# A nanobody against holo-[acyl-carrier-protein] synthase

The target was holo-[acyl-carrier-protein] synthase from Bacteroidota: MIIGIGCDIVDHKISESLEWDSKPHTINRILSDEEMMLYDSHKTLNFIAGRFAAKEAILKCLGTGMQDGISLRQIQILKSEDGNPIVQLMGQAKQISDNMGVDAWHLSISHCASYSIAFAIAEKK

The starting binder was a 114-residue nanobody: QVQLVESGGGLVQAGGSLRLSCAASGSTSGIRIMGWYRQAPGKQRELVAAITRRGSLFYADSVKGRFTLSRDNAKNTVYLQMNSLKPEDTAVYYCNVRKIEDYWGQGTQVTVSS

Computed backbone of the complex, before any changes:
């Protein structure tokens, strides 16, 4: 049973002008510790923009925005051995997801020259 | 401010082992990641191994199965056990600690002779 659907798009012109890929405070606000390790091996604007879009899409699935008690670092997007995205929630984001009965996350991230887009589905099996 | 004290390193024959240690002191609250990078002459500094505050471990593909990173949280110390050393492991090894920004050790030379 699909409990939530979320989509978000990030304009690279905005993320470039805000220097997301070079400002430590911005990177630290968006990426978890584990995501920082993935980012270090392939430092690109697409990585950061794609993660931001994915995390916003996941927040939309949960029916919540960024609140004082929720940080984007609580929403991790890691990789399986096969390279597929894996969603792992922590802290308040995990609590909200558990309270809604979410059992599985589905995520797709795509890029073109100007944009990154993410699509997320929250599922209760 | 974080101070890093590195020890270990040296010359070893191929197939041998070395153990590096790095102790962090000073303003150690808020450390997110601790680990080791290396830089061979004429090459860029590359990740060798890192551990997050939650204990997630990351290794470069070239060292998986041969190197083991461990941590003593009480001492804010990480250890890199390097086994089955190869000449291509020859590099300066740098301890790294991350809070908001990176802190780096002075580096220690590891030389693996054939």
């Amino acid at each position: 049973m699909i409990i939530g659907i979320g989509c978000d798009i990030v304009d690279h012109k905005i993320s470039e002008s805000l220097e997301w890929d070079s400002k430590p405070h911005t990177i630290n606000r968006i990426l978890s510790d584990e995501e920082m390790m993935l980012y270090d091996s392939h430092k690109t604007l697409n990585f950061i923009a794609g993660r931001f879009a994915a995390k916003e899409a996941i927040l939309k699935c949960l029916g919540t925005g960024m609140q004082d008690g929720i940080s984007l670092r609580q929403i991790q997007i890691l990789k399986s051995e096969d390279g597929n995205p894996i969603v792992q929630l922590m802290g308040q984001a995990k609590q909200i997801s558990d309270n809604m009965g979410v059992d599985a996350w589905h995520l797709s991230i795509s890029h073109c020259a100007s944009y990154s887009i993410a699509f997320a589905i929250a599922e209760k099996k | 401010q974080v101070q890093l004290v590195e020890s270990g390193g040296g010359l070893v024959q191929a197939g041998g082992s070395l153990r590096l240690s790095c102790a962090a002191s000073g303003s150690t609250s808020g450390i997110r990641i601790m680990g080791w990078y290396r830089q061979a002459p004429g090459k860029q500094r590359e990740l060798v191994a890192a551990i997050t505050r939650r204990g997630s471990l990351f290794y470069a593909d070239s060292v998986k199965g041969r190197f083991t990173l461990s941590r003593d949280n009480a001492k804010n110390t990480v250890y890199l056990q390097m086994n089955s050393l190869k000449p291509e492991d020859t590099a300066v090894y740098y301890c790294n600690v991350r809070k908001i920004e990176d802190y780096w050790g002075q580096g220690t030379q590891v030389t693996v002779s054939s």

The site was a largely helical patch of the target, where the acidic Asp33, Glu34 and Asp40 lay around the hydrophobic Met37, with Pro24, His25 and Asn28 nearby. All three binding loops of the nanobody (CDR1, CDR2 and CDR3) reached it. Residues are numbered sequentially along each chain, not by an antibody scheme.

All structures and binding effects described here were computed, and none was tested by experiment. Each candidate was made from the incumbent, the best design so far, and replaced it only if predicted to be better.

## Isoleucine 100 to valine

In CDR3, Ile100 lay against the target's His25, and its backbone formed a hydrogen bond to the target's Asn28. Shortening it to valine was predicted to be harmless but no help, so the starting design stayed. Val100 kept the backbone bond and leaned on the target's Pro24 instead, apparently trading one modest contact for another.

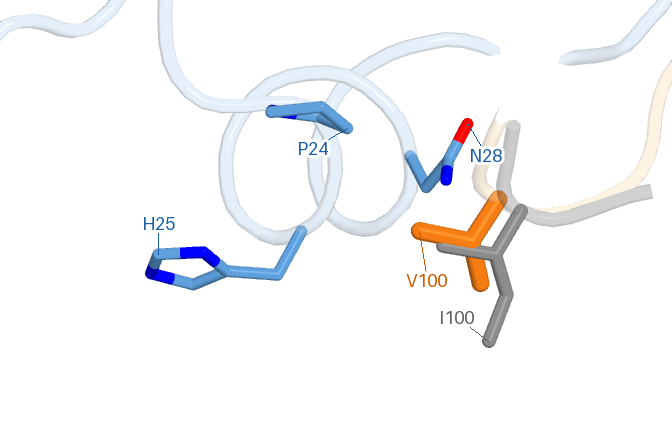
Isoleucine 100 to valine near target Pro24, His25 and Asn28, with the old side chain gray, the new one orange and the target's residues blue. Throughout, dashed lines are the polar contacts of just the one model drawn; a bond that most other predictions lack is treated as absent in the text.

## Arginine 98 to histidine

Arg98, also in CDR3, formed a salt bridge with the target's Asp40. With histidine there, predicted affinity decreased sharply, and the complex could not be modeled reliably. Histidine is shorter and mostly uncharged at neutral pH, so it probably could not sustain the bridge.

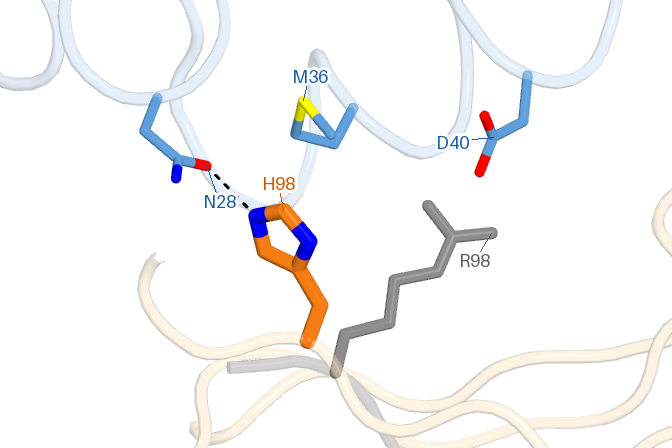
Arginine 98 to histidine, with target Asn28, Met36 and Asp40.

## Threonine 52 to histidine

Thr52 in CDR2 nestled against the target's Asp33 and Glu34 and made a hydrogen bond to the latter. Histidine brought a large predicted loss and left the binder's placement uncertain. Its ring may have been too bulky for a space that suited a small hydroxyl-bearing residue.

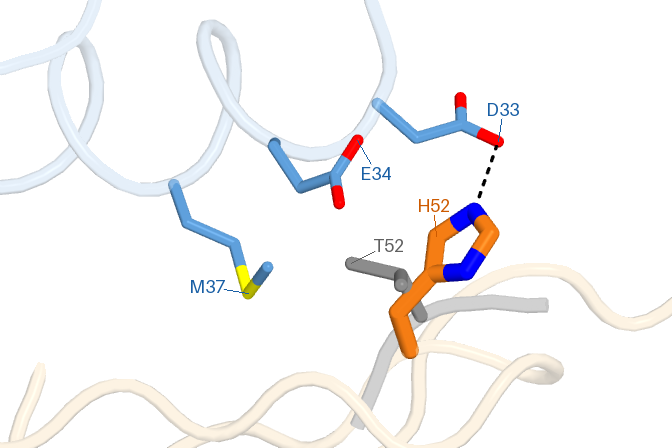
Threonine 52 to histidine, with target Asp33, Glu34 and Met37.

## Serine 56 to histidine

Ser56 in CDR2 also touched the target's Glu34 and was hydrogen-bonded to it. This mutation was expected to hurt binding, and no dependable arrangement emerged. Histidine can donate a hydrogen bond, but perhaps not at the short reach of serine.

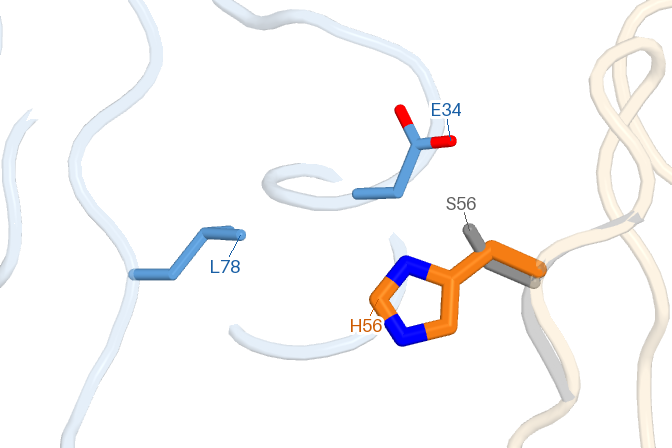
Serine 56 to histidine, with target Glu34 and Leu78.

## Arginine 32 to asparagine

Arg32 in CDR1 lay along the target's Asp33 in a salt bridge and made hydrogen bonds to Asn28 and the backbone of Leu31, despite the like charge of the target's Arg73 nearby. Asparagine was predicted to diminish binding. Its contacts could not be established, but a short, neutral amide seemed unlikely to span those partners.

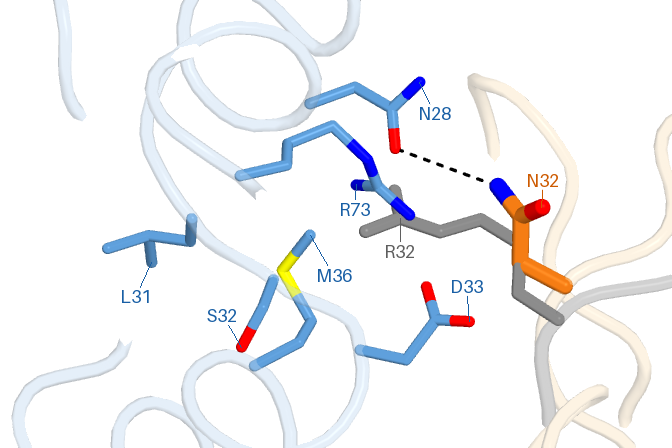
Arginine 32 to asparagine, with target Asn28, Leu31, Asp33 and Arg73.

## Arginine 98 to isoleucine

This candidate put a branched hydrocarbon in place of the arginine paired with the target's Asp40. It was predicted to be very harmful and gave no trustworthy complex. As with histidine, the likely cost was the loss of a long, positively charged partner for the carboxylate.

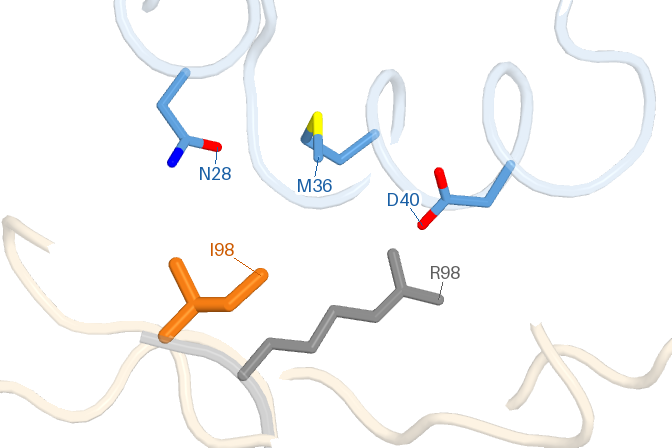
Arginine 98 to isoleucine, with target Asn28, Met36 and Asp40.

## Isoleucine 33 to glycine and alanine 50 to proline

Ile33 in CDR1 touched the target's Asp33 and Met37, while Ala50 in CDR2 met the same methionine. Predicted affinity decreased, and the binding geometry was unresolved. Glycine may have uncovered Met37, or proline may have distorted the binder's backbone; the two effects could not be separated.

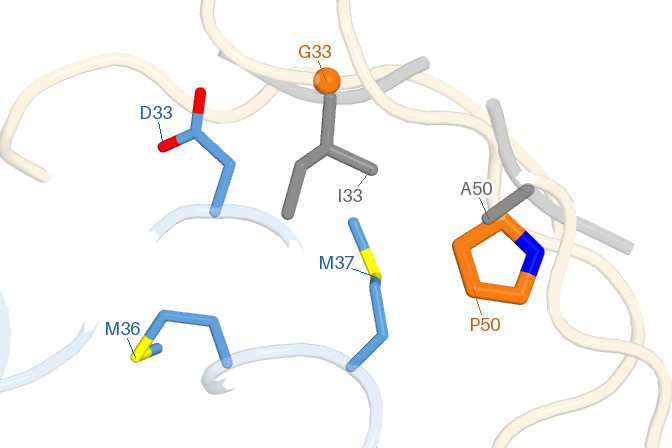
Isoleucine 33 to glycine and alanine 50 to proline, with target Asp33, Met36 and Met37.

## Lysine 99 to arginine

Lys99 in CDR3 only grazed the target's Asn28. Arginine left predicted affinity about the same and was not retained. It remained just as peripheral, which probably made the choice between two positive side chains unimportant.

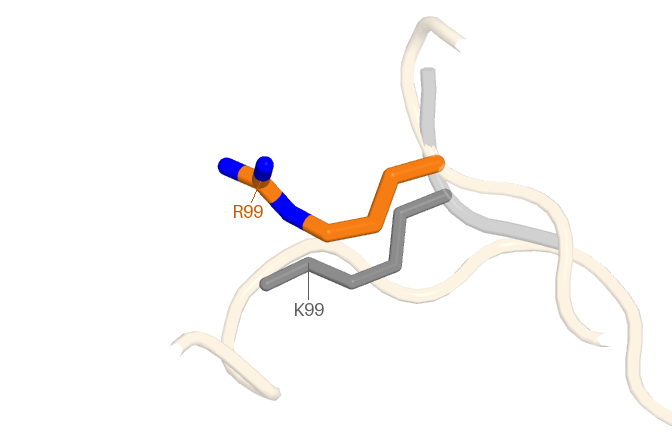
Lysine 99 to arginine, with no target residue close enough to be drawn.

## Isoleucine 33 to tryptophan and isoleucine 100 to asparagine

Ile33 rested on the target's Asp33 and Met37, and Ile100 contacted its His25 and Asn28. Together the mutations produced a large predicted loss, with no credible placement of the binder. Tryptophan could have crowded the helix, although this candidate alone could not assign the blame.

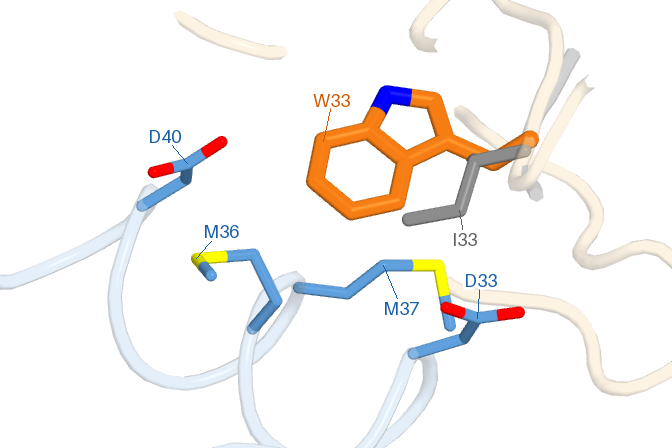
Isoleucine 33 to tryptophan, with target Asp33, Met36, Met37 and Asp40.

## Arginine 32 to histidine

Arg32 linked the target's Asn28, Leu31 and Asp33. Histidine was predicted to be harmful and left the interface ill defined. Like asparagine, it lacked arginine's reach and dependable charge, both of which this spot appeared to need.

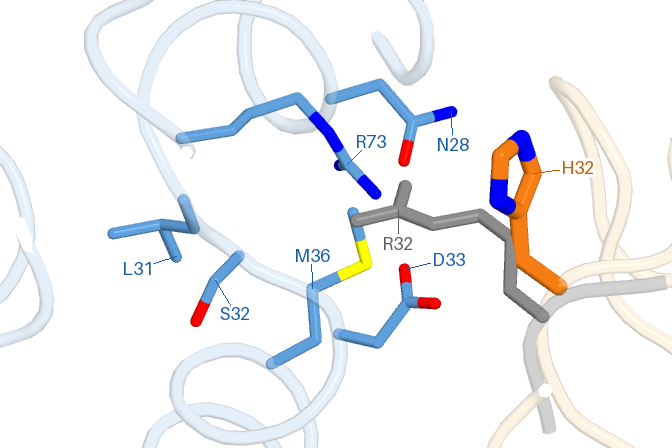
Arginine 32 to histidine, with target Asn28, Leu31, Asp33 and Arg73.

## Arginine 54 to tyrosine

Arg54 in CDR2 formed a salt bridge with the target's Glu34 and lay against its Met90. Tyrosine was expected to hurt binding severely, and the modeled complex was unreliable. An aromatic ring might suit methionine, but it could not supply the charge that presumably mattered at Glu34.

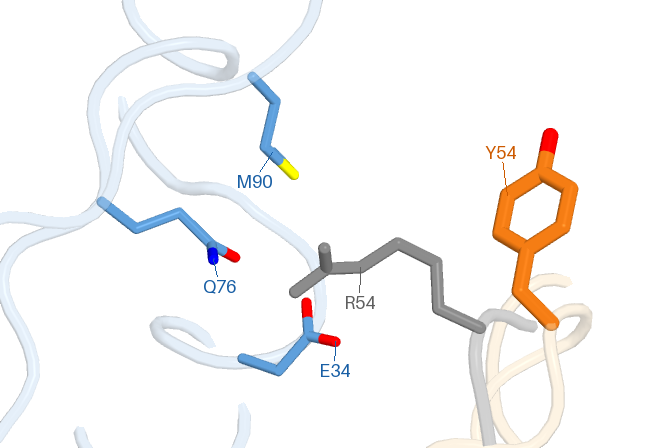
Arginine 54 to tyrosine, with target Glu34, Gln76 and Met90.

## Phenylalanine 58 to arginine

Phe58 in CDR2 covered the target's Glu34 and Met37. Arginine was predicted to be roughly neutral, so the starting design remained the incumbent. Arg58 still touched Met37 and made hydrogen bonds to its backbone and to the target's Ser41. The binder's Thr52 gained contact with Met37 while its Leu47 lost it, and these exchanges apparently balanced.

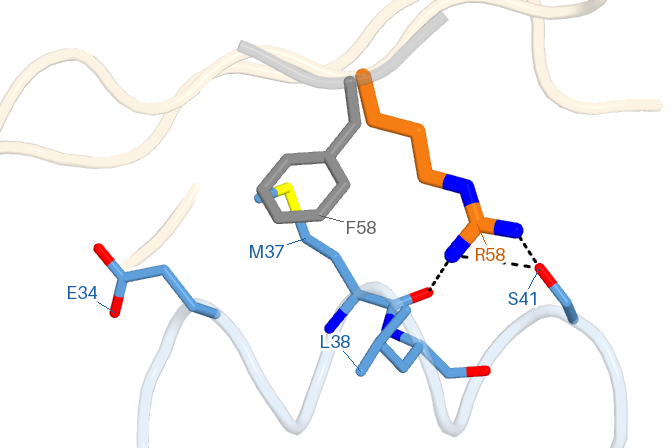
Phenylalanine 58 to arginine, with target Glu34, Met37, Leu38 and Ser41.

## Arginine 54 to glycine and phenylalanine 58 to asparagine

Arg54 engaged the target's Glu34 and Met90, and Phe58 its Glu34 and Met37. The pair was predicted to diminish binding, and no clear binding mode was found. Loss of the salt bridge, reduced cover for Met37, or both could have been responsible.

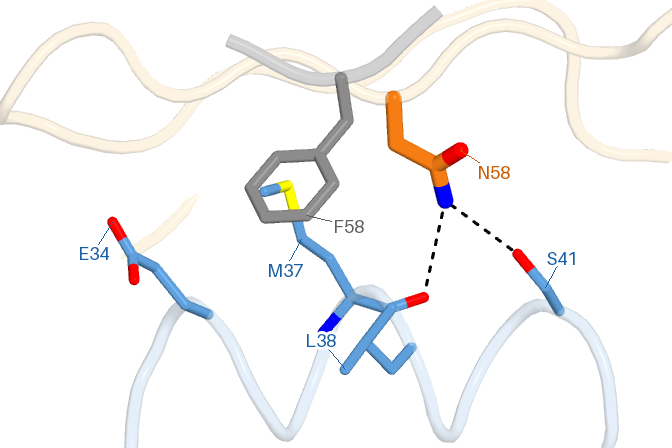
Phenylalanine 58 to asparagine, with target Glu34, Met37, Leu38 and Ser41.

## Isoleucine 33 to valine and aspartate 102 to glutamine

Ile33 touched the target's Asp33 and Met37, whereas Asp102 in CDR3 had no consistent partner. Predicted affinity increased, and this candidate became the incumbent.

Val33 kept only the Met37 contact, and Gln102 brushed the target's Asp40 and Lys43. The binder's Leu47, Thr52 and Arg98 gained contacts with Ser41, Met37 and Met36, respectively. Meanwhile, Phe58 left Glu34 and Ile100 lost its backbone bond to Asn28. Valine may have let the binder settle differently, and glutamine may have relieved repulsion from Asp40, but neither was tested alone.

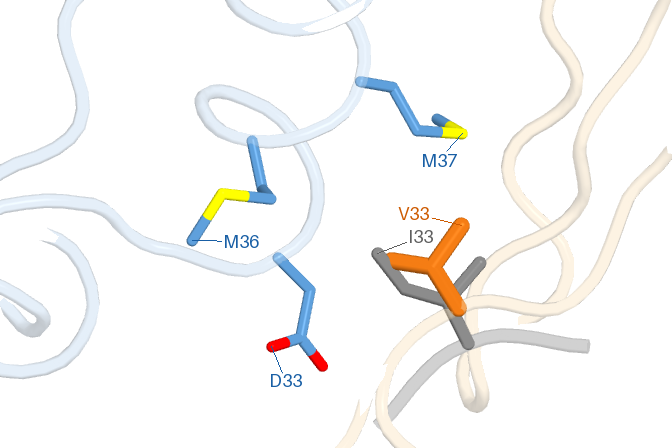
Isoleucine 33 to valine, with target Asp33, Met36 and Met37.

## Isoleucine 100 to asparagine

In the new incumbent, Ile100 rested against the target's Pro24 and His25. Asparagine was predicted to boost binding and was carried forward.

Asn100 lay against the target's Asn28 and formed a hydrogen bond with it, probably suiting that polar neighbor better than isoleucine or valine had. The binder's Arg32 and framework Tyr37 gained hydrogen bonds to the backbone of target Ser32 and Asp40, respectively. Gln102 drew closer to Asp40, while Glu101 slipped away from Pro24. The result cast suspicion on Trp33 in the earlier pairing with Asn100, although the backgrounds differed.

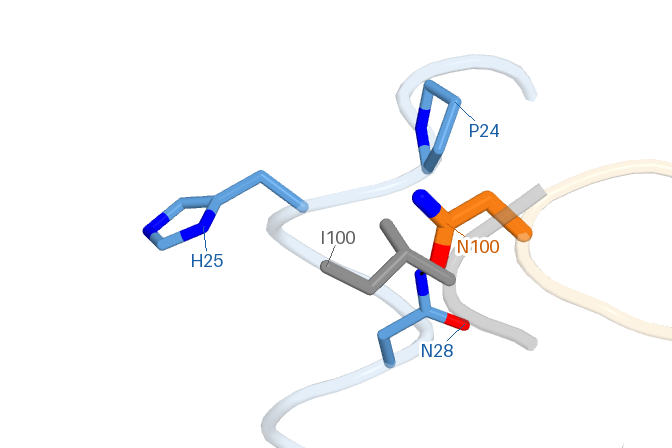
Isoleucine 100 to asparagine, with target Pro24, His25 and Asn28.

## Glutamate 101 to leucine

Glu101 in CDR3 now made only glancing contact with the target's Pro24. Leucine brought no appreciable predicted change, and the incumbent stood. Leu101 did settle against the proline, but this contact at the rim seemed to add little.

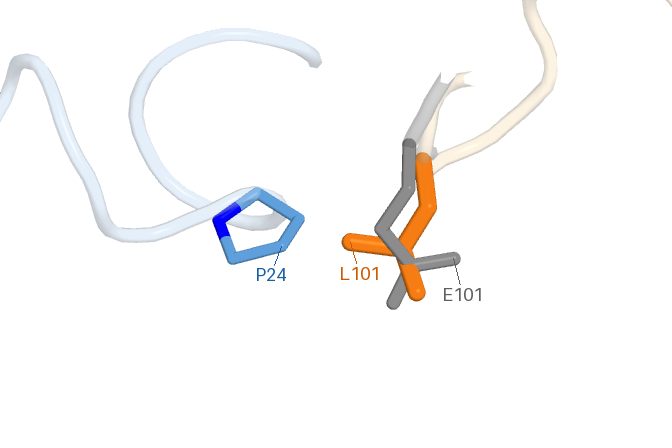
Glutamate 101 to leucine, with target Pro24.

## Phenylalanine 58 to leucine

Phe58 at this stage touched only the target's Met37. Leucine gave a predicted gain, and the candidate replaced the incumbent. Leu58 reached both Met37 and Leu38 of the target, and the binder's Tyr37 came against the target's Ser41. A smaller, branched side chain probably fitted this hydrophobic stretch of helix better than a flat ring.

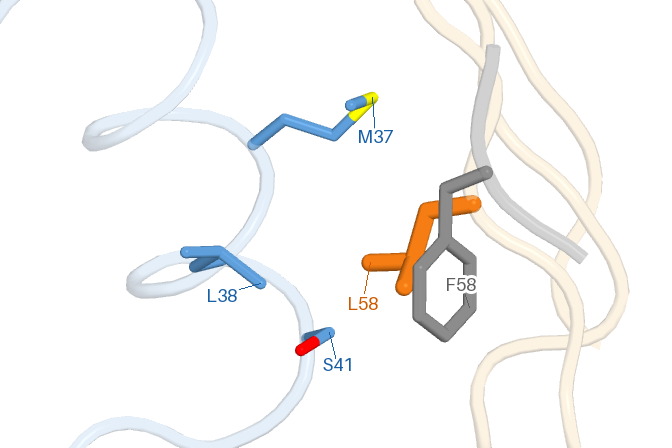
Phenylalanine 58 to leucine, with target Met37, Leu38 and Ser41.

## The resulting design

The best design carried Val33, Leu58, Asn100 and Gln102: QVQLVESGGGLVQAGGSLRLSCAASGSTSGIRVMGWYRQAPGKQRELVAAITRRGSLLYADSVKGRFTLSRDNAKNTVYLQMNSLKPEDTAVYYCNVRKNEQYWGQGTQVTVSS

Its predicted binding was far better than that of the starting nanobody, and its interface was modeled with confidence. In this complex, Gln102 made hydrogen bonds to the target's Asp40 and Lys43.

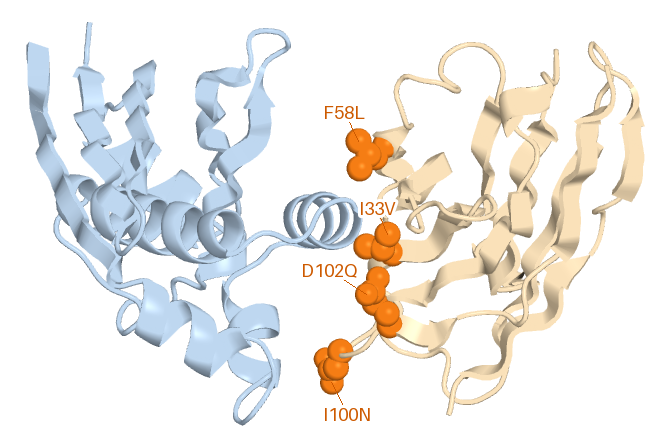
The whole final complex, with the target pale blue, the binder pale orange and the side chains that differ from the start as orange spheres.

## What the predictions favored

The predictions favored a long, positive partner for each acidic residue of the site: binder Arg32 for target Asp33, Arg54 for Glu34, and Arg98 for Asp40. They also favored small hydroxyl-bearing side chains at binder positions 52 and 56, where Thr52 and Ser56 made hydrogen bonds to Glu34.

Around the target's Met37 and Leu38, the preferred cover was compact and hydrophobic, supplied by the binder's Val33, Ala50 and Leu58. Neutral amides suited the polar edge, with Asn100 facing the target's Asn28 and Gln102 facing its Asp40 and Lys43. The support for Val33 and Gln102 applied only to the pair, and binder positions 99 and 101 were indifferent to the mutations tried.

The predictions argued against replacing the salt-bridging arginines with neutral residues and against histidine at binder positions 52 or 56. Less certainly, because these were tried only in combination, they disfavored glycine or tryptophan at 33, proline at 50 and asparagine at 58.